Biochemist: A loop proline, with two binder side chains resting against it, marks this site on large ribosomal subunit protein uL24 from the Bacteroidota/Chlorobiota group.

The target is: MKLKIKKNDTVVVIAGNDKGKTGRVLEVIPDKMRILVEGINIRVKATRPNPNNQQGGLVHKEMPVHYSNVMLMDADKNPSRVGIRLSNKLDSKGKAIKVRYTKSNDKEI

The starting nanobody, numbered sequentially, is: QVQLQESGGGLVQAGGSLRLSCAASGSISSRPMLTWYRQAPGKQREWVATMINGDLLFYASSVEGRFTLSRDNAKNTVYLQMNSLKPEDTAVYYCNLYQYEEDYWGQGTQVTVSS

Co-folded model of the target and the binder:
């Protein structure tokens, strides 16, 4: 199954401990069917001092969630399924470019 | 296979209330997505409210605070309680059930709000 959710999409969690929360997709991990969502599935990790954090300490880090536990939010804040369709734009080889759209309002993402 | 039947529409004065029902017959999944839409004459269909997995509720900004989703699992029925109705709420209201990658639609129920 091909993931239709991309970095910077806004999603809502529909299952699990963070159900009902929304966040921006930070990263997609396609081979594991997982995503990182800002503010979701947070774990506290201890870190040693390093050049980017000379004092070290506790760091909050988003952990992956399965993509089936989220839905994309459309521009009207409606949770929506995502479809794929051909656009009227062509690539360098003359083939129509595929685009994502929210099925709730039939709008290109 | 699922069949949906909307009911509860009618004529009401502005400021009044109606409760719409979407009754489902057939096999309902444990993770259904049920959505209310409405369509006024000459306008495109408009999203109203969505219930995901029976417990997550989302509302269009135009109805939030006035409309409330609820359900009765014993009757396989989802309700849309519509309070503080306005003439702008006049439309045919449709329920949609999405499950197992299929959409099911009811035939709609007319809501008319007079001033």
């Amino acid at each position: 199954m091909k993931l239709k959710i991309k970095k910077n999409d806004t999603v809502v969690v529909i299952a699990g401990n963070d159900k009902g929360k929304t966040g921006r997709v930070l990263e997609v991990i396609p081979d594991k069917m997982r995503i990182l969502v800002e503010g979701i599935n947070i774990r506290v990790k201890a870190t040693r001092p390093n050049p980017n954090n000379q004092q070290g300490g506790l760091v909050h880090k988003e952990m992956p969630v399965h993509y089936s536990n989220v839905m994309l939010m459309d521009a009207d804040k409606n949770p929506s399924r995502v479809g794929i369709r051909l656009s009227n734009k062509l690539d360098s080889k003359g083939k129509a470019i595929k685009v994502r759209y929210t099925k709730s309002n039939d709008k290109e993402i | 296979q699922v069949q949906l039947q909307e009911s509860g529409g009618g004529l009401v004065q502005a400021g009044g209330s109606l409760r719409l029902s979407c009754a489902a017959s057939g096999s309902i999944s444990s993770r259904p997505m049920l959505t209310w839409y409405r369509q006024a004459p000459g306008k495109q269909r408009e999203w109203v409210a969505t219930m995901i997995n029976g417990d997550l509720l989302f509302y269009a900004s135009s109805v939030e605070g006035r409309f409330t989703l609820s359900r009765d699992n014993a009757k396989n029925t989802v309700y849309l309680q519509m309070n503080s109705l306005k003439p702008e709420d006049t439309a045919v209201y449709y329920c949609n059930l999405y499950q197992y990658e299929e959409d099911y639609w009811g035939q709609g129920t007319q809501v008319t709000v007079s001033s």

What holds them together?

Structural biologist: Every structure and binding outcome here is computed, not measured. That proline, target Pro79, forms a nonpolar patch with Val12, Ile14 and Met71, covered mainly by the binder's CDR2 loop. Target Lys19 and Arg81 make salt bridges, and binder framework residue Trp47 hydrogen-bonds to target Asn78. Each round is compared with the parent, the best binder so far.

Biochemist: In CDR2, Leu56 touches target Ile14 and Lys19, and Phe58 touches target Val12 and Pro79. Does Leu56→Tyr with Phe58→Met weaken or strengthen the grip?

Structural biologist: It weakens the predicted grip greatly, leaving no reliable pose. Either swap could disturb the nonpolar fit.

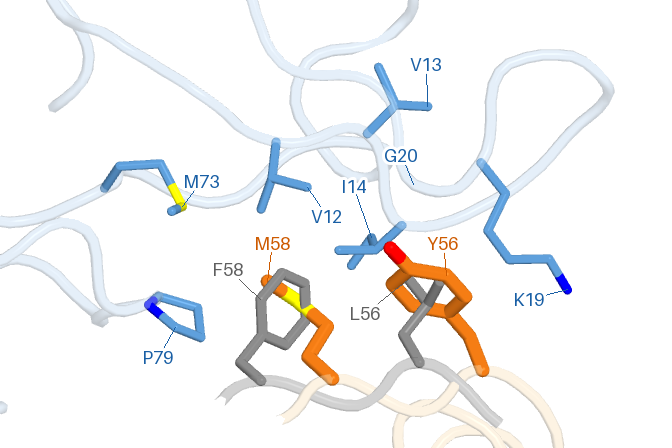
Leu56→Tyr and Phe58→Met near target Val12, Ile14, Lys19 and Pro79, with old side chains gray, new ones orange and target residues blue. Throughout, dashed lines are the polar contacts of just the one model drawn; the text counts only contacts that most of the models share.

Biochemist: In CDR1, Arg31 grazes target Ile14, Ala15, Ser68 and Asn69, while Met33 meets target Met71. Does Arg31→Phe with Met33→Glu improve or spoil binding?

Structural biologist: It badly spoils predicted binding, and no convincing complex emerges. A charge against target Met71 may be costly.

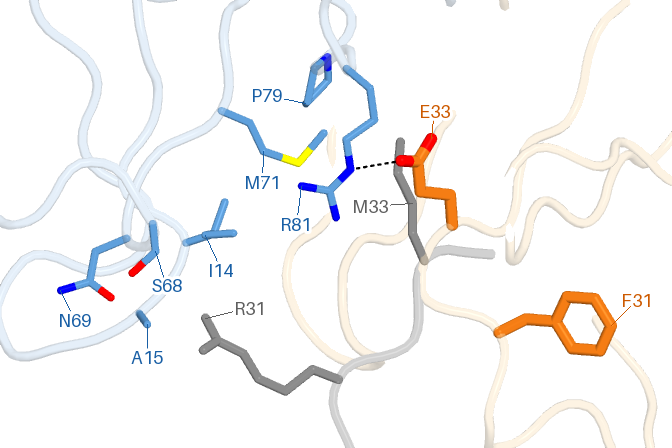
Arg31→Phe and Met33→Glu near target Ser68, Asn69 and Met71.

Biochemist: Would dropping Arg31→Phe alone, at that same glancing contact, mean missing a better binder?

Structural biologist: No, predicted binding declines. The ring finds no lasting partner, so this edge may prefer a flexible, positive side chain.

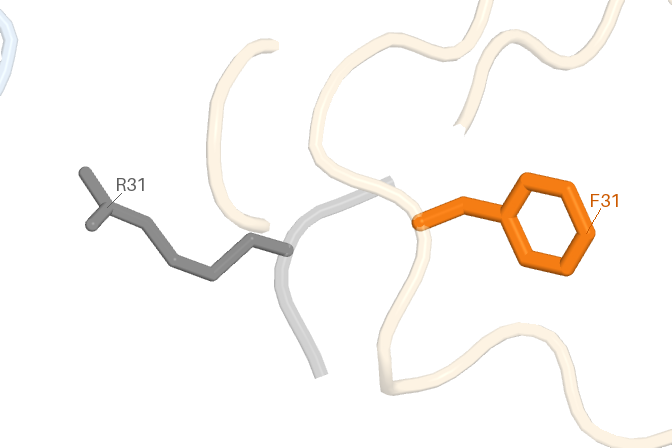
Arg31→Phe, with the old binder overlaid on the new pose.

Biochemist: Leu56 lies against target Ile14 and Lys19, and CDR3's Asp103 salt-bridges target Arg81. Which way does binding move with Leu56→Asn and Asp103→Thr?

Structural biologist: Sharply downward in the prediction, with no dependable pose. Lost nonpolar packing, lost charge pairing or both could explain it.

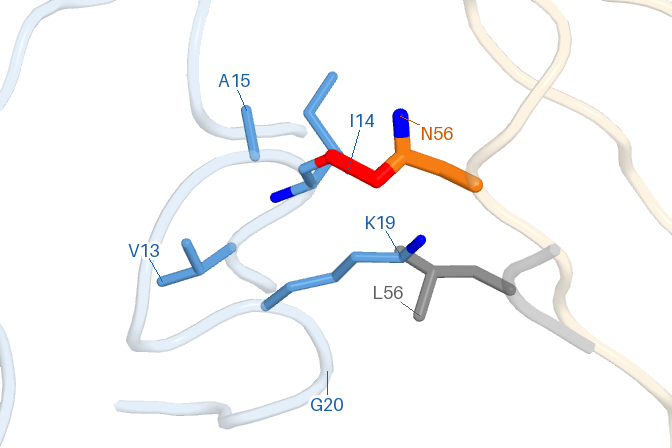
Leu56→Asn near target Ile14 and Lys19.

Biochemist: CDR2's Ile52 rests on target Ile14 and Pro79. Is Ile52→Ser enhancing, neutral or detrimental?

Structural biologist: Strongly detrimental to predicted affinity, and the binder's placement becomes uncertain. Serine is probably too small and polar to cover that patch.

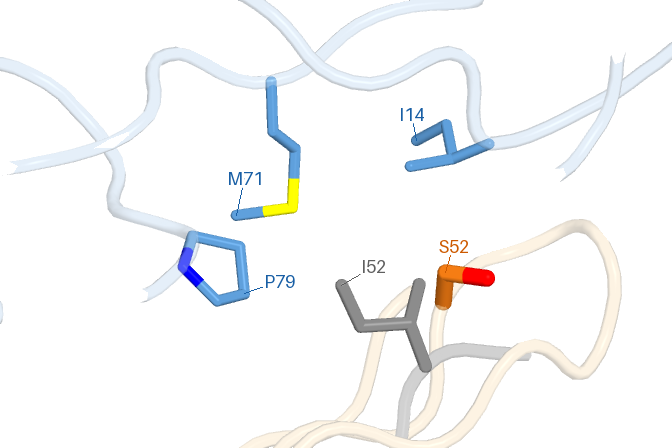
Ile52→Ser near target Ile14, Met71 and Pro79.

Biochemist: Does Leu56→Phe alone, beside target Ile14 and Lys19, weaken or strengthen the grip?

Structural biologist: The modelled grip is far weaker, without a credible pose. Phenylalanine is also nonpolar, so shape seems to matter here.

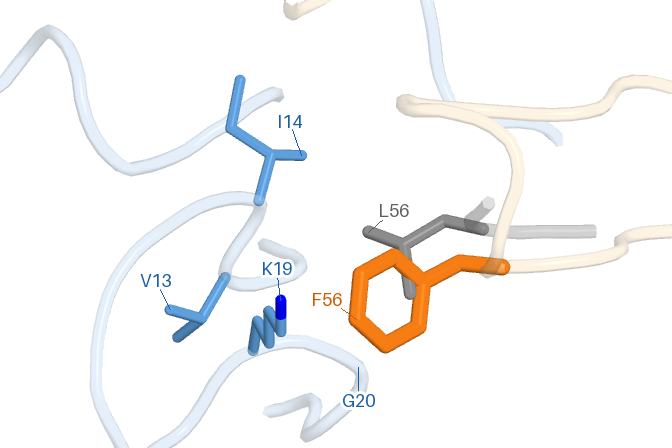
Leu56→Phe near target Ile14, Lys19 and Gly20.

Biochemist: CDR2's Asp55 salt-bridges target Lys19. Does Asp55→Glu improve or spoil binding?

Structural biologist: It improves predicted binding and gives the new parent. Glu55 keeps the bridge and also lies against the lysine, while Leu56 gains target Gly20. The extra methylene probably lets charge pairing and packing coexist.

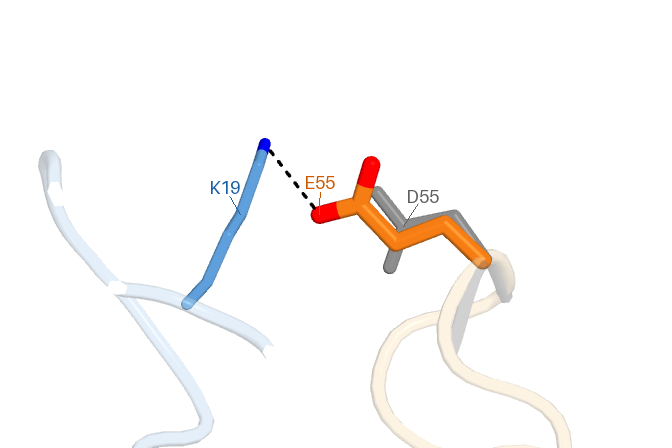
Asp55→Glu beside target Lys19.

Biochemist: Phe58 covers target Val12 and Pro79, and Asp103 pairs with target Arg81. Would I miss a better binder by skipping Phe58→Asp with Asp103→Trp?

Structural biologist: No, expected binding falls steeply, with no trustworthy pose. Putting charge on a nonpolar patch and removing a salt bridge could both hurt.

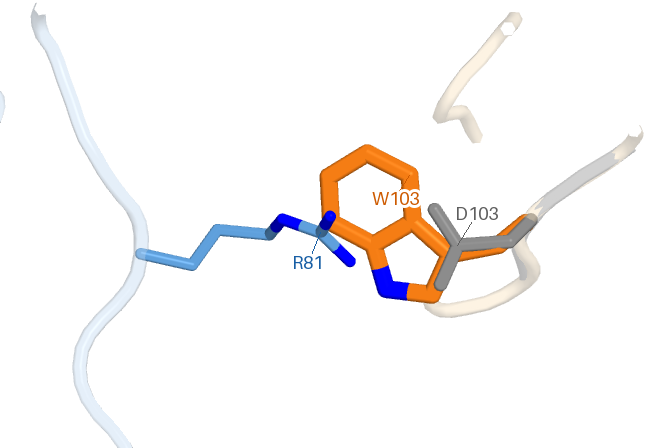
Asp103→Trp near target Arg81, with the variant overlaid on the earlier pose.

Biochemist: In this parent, Arg31 hydrogen-bonds to target Asn69 and the Ser68 backbone, and CDR2's Asn53 to target Ile14's backbone. Where do Arg31→Asp and Asn53→Tyr take binding?

Structural biologist: Far downward, as modelled. Asp31 holds no steady contact, Tyr53 leans on target Ile14, and Phe58 gains target Met73. That packing apparently cannot offset the lost hydrogen bonds or reversed charge.

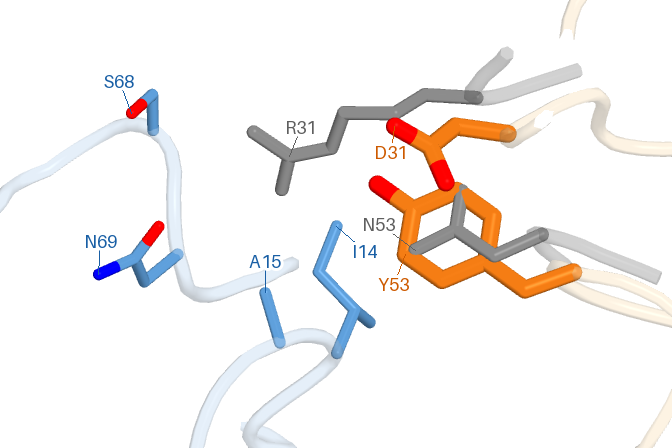
Arg31→Asp and Asn53→Tyr near target Ile14, Ser68 and Asn69.

Biochemist: Leu56 touches target Ile14, Lys19 and Gly20, and CDR3's Tyr98 lies against target Arg81. How would you classify Leu56→Val with Tyr98→Phe?

Structural biologist: Highly detrimental to computed affinity, with no settled pose. Valine's shorter reach or the missing hydroxyl may be responsible.

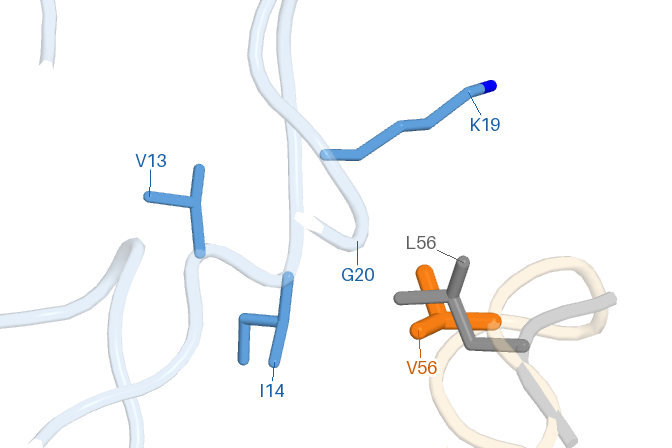
Leu56→Val near target Ile14, Lys19 and Gly20.

Biochemist: At those same contacts, does Leu56→Phe with Tyr98→Trp loosen or tighten the grip?

Structural biologist: It loosens the predicted grip greatly, and placement is again unreliable. Phe56 alone does similar damage in the starting binder, so tryptophan's share is unclear.

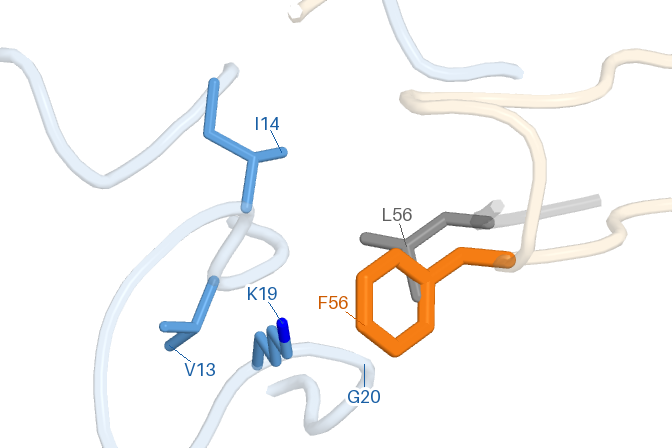
Leu56→Phe beside target Val13, Ile14, Lys19 and Gly20.

Biochemist: Arg31 bonds to target Ser68 and Asn69, and Phe58 covers target Val12 and Pro79. Does Arg31→Leu with Phe58→His improve or spoil things?

Structural biologist: It severely spoils modelled binding, leaving no convincing arrangement. Leucine cannot make those side-chain hydrogen bonds, and histidine may be too polar for the patch.

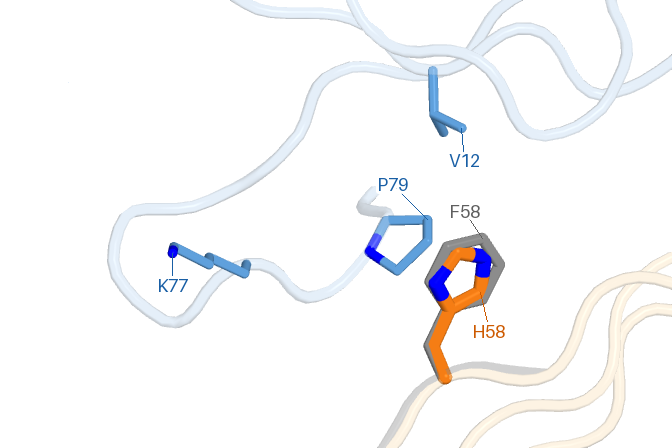
Phe58→His near target Val12, Lys77 and Pro79, with the variant overlaid on the earlier pose.

Biochemist: Ile52 sits on target Ile14 and Pro79. Would dropping Ile52→Leu cost me a better binder?

Structural biologist: No, predicted binding is about the same, so the parent stays. Leu52 adds target Met71, Trp47 adds target Asp76, and Phe58 adds target Met73. However, Arg31 loses its hydrogen bonds and Leu56 leaves target Ile14, so gains and losses plausibly cancel.

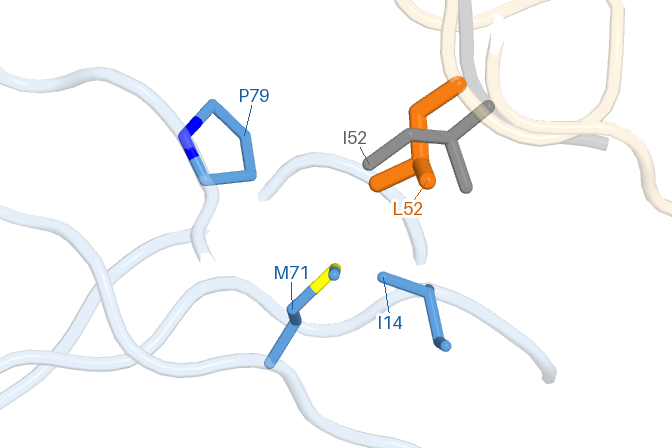
Ile52→Leu near target Ile14, Met71 and Pro79.

Biochemist: CDR1's Ser29 has no stable target contact, while Arg31 bonds to target Ser68 and Asn69. Which way does binding move with Ser29→Ala and Arg31→Phe?

Structural biologist: Downward, by prediction. Neither new residue engages the target steadily, and the decline echoes that of Arg31→Phe alone.

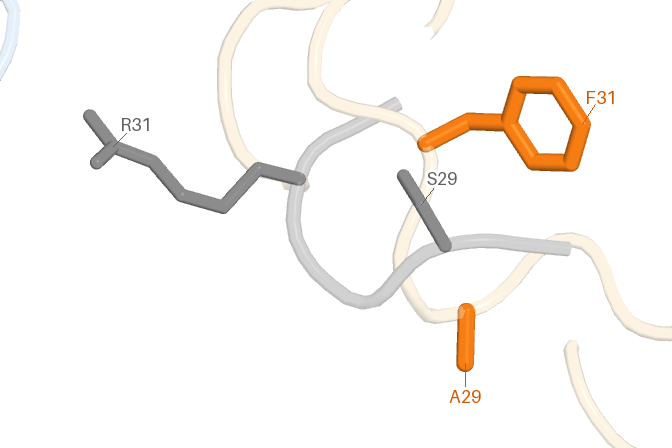
Ser29→Ala and Arg31→Phe, with the old binder overlaid on the new pose.

Biochemist: CDR1's Pro32 has no lasting target contact, and Ile52 touches target Ile14 and Pro79. Is Pro32→Ser with Ile52→Leu enhancing, neutral or detrimental?

Structural biologist: Enhancing for predicted affinity, and both swaps enter the parent. The added contacts with target Met71, Met73 and Asp76 reappear, while binder Arg31 and Asn53 lose their hydrogen bonds. Since Leu52 alone is neutral, Ser32 seems to tip the balance. It has no steady contact to explain that, though removing proline might relax CDR1.

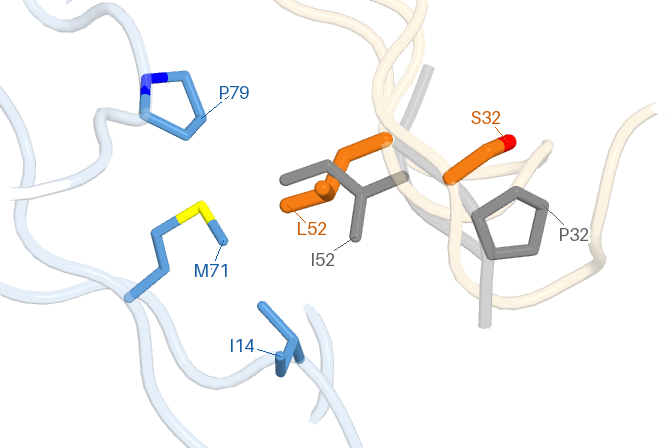
Pro32→Ser and Ile52→Leu, with target Ile14, Met71 and Pro79.

Biochemist: Met33 meets target Met71, and Phe58 now covers target Val12, Met73 and Pro79. Does Met33→Phe with Phe58→Trp weaken or strengthen the grip?

Structural biologist: It weakens the computed grip drastically, and no reliable pose remains. Either larger side chain might crowd the patch.

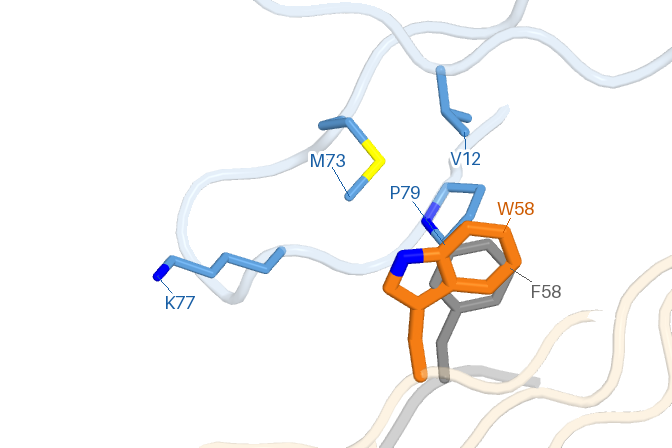
Phe58→Trp near target Val12, Met73 and Pro79.

Biochemist: Arg31 now only brushes target Ser68, and Asp103 has no steady partner. Would leaving out Arg31→Lys with Asp103→Ser mean missing a better binder?

Structural biologist: Yes, keep it, because predicted binding improves and this becomes the parent. Neither new residue holds the target steadily, and Leu52 loses target Ile14. The contacts don't explain the gain, and neither swap can be singled out.

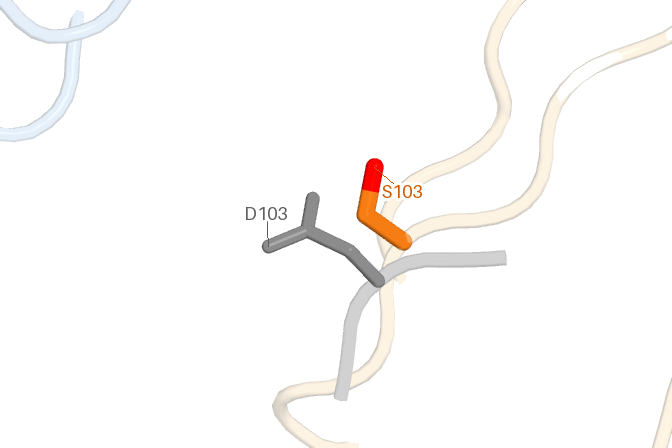
Asp103→Ser, with no target residue near enough to draw.

Biochemist: Which design is best overall?

Structural biologist: That latest parent, carrying Arg31→Lys, Pro32→Ser, Ile52→Leu, Asp55→Glu and Asp103→Ser. Its predicted binding is far better than the starting binder's, and its interface is modelled with confidence.

Its sequence is: QVQLQESGGGLVQAGGSLRLSCAASGSISSKSMLTWYRQAPGKQREWVATMLNGELLFYASSVEGRFTLSRDNAKNTVYLQMNSLKPEDTAVYYCNLYQYEESYWGQGTQVTVSS

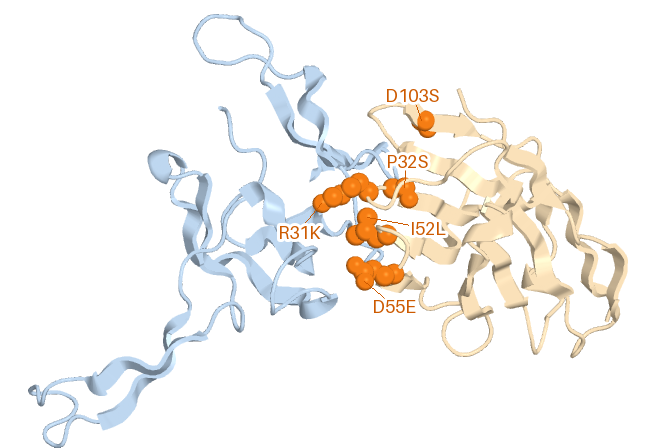
The final complex, with the target pale blue, the binder pale orange and side chains changed from the start as orange spheres.

Biochemist: So what does this target want from a binder?

Structural biologist: The predictions favor a closely fitted nonpolar surface. Binder Met33 and Leu52 cover target Met71 and Pro79, Phe58 covers target Val12, Met73 and Pro79, and Leu56 lies along target Ile14, Lys19 and Gly20. Position 52 accepts leucine or isoleucine.

Around that core, they favor glutamate over aspartate at binder position 55 for pairing with target Lys19. Binder Trp47 rests on target Asp76, Lys77 and Asn78, and joins binder Thr50 in hydrogen-bonding that asparagine. Binder Tyr98 stays against target Arg81, although the salt bridge there appears dispensable in the final design.

They argue against serine at binder position 52 and phenylalanine at 31 or 56. Replacing Met33, Asn53, Phe58 or Tyr98 also looks risky, though that evidence comes only from paired swaps.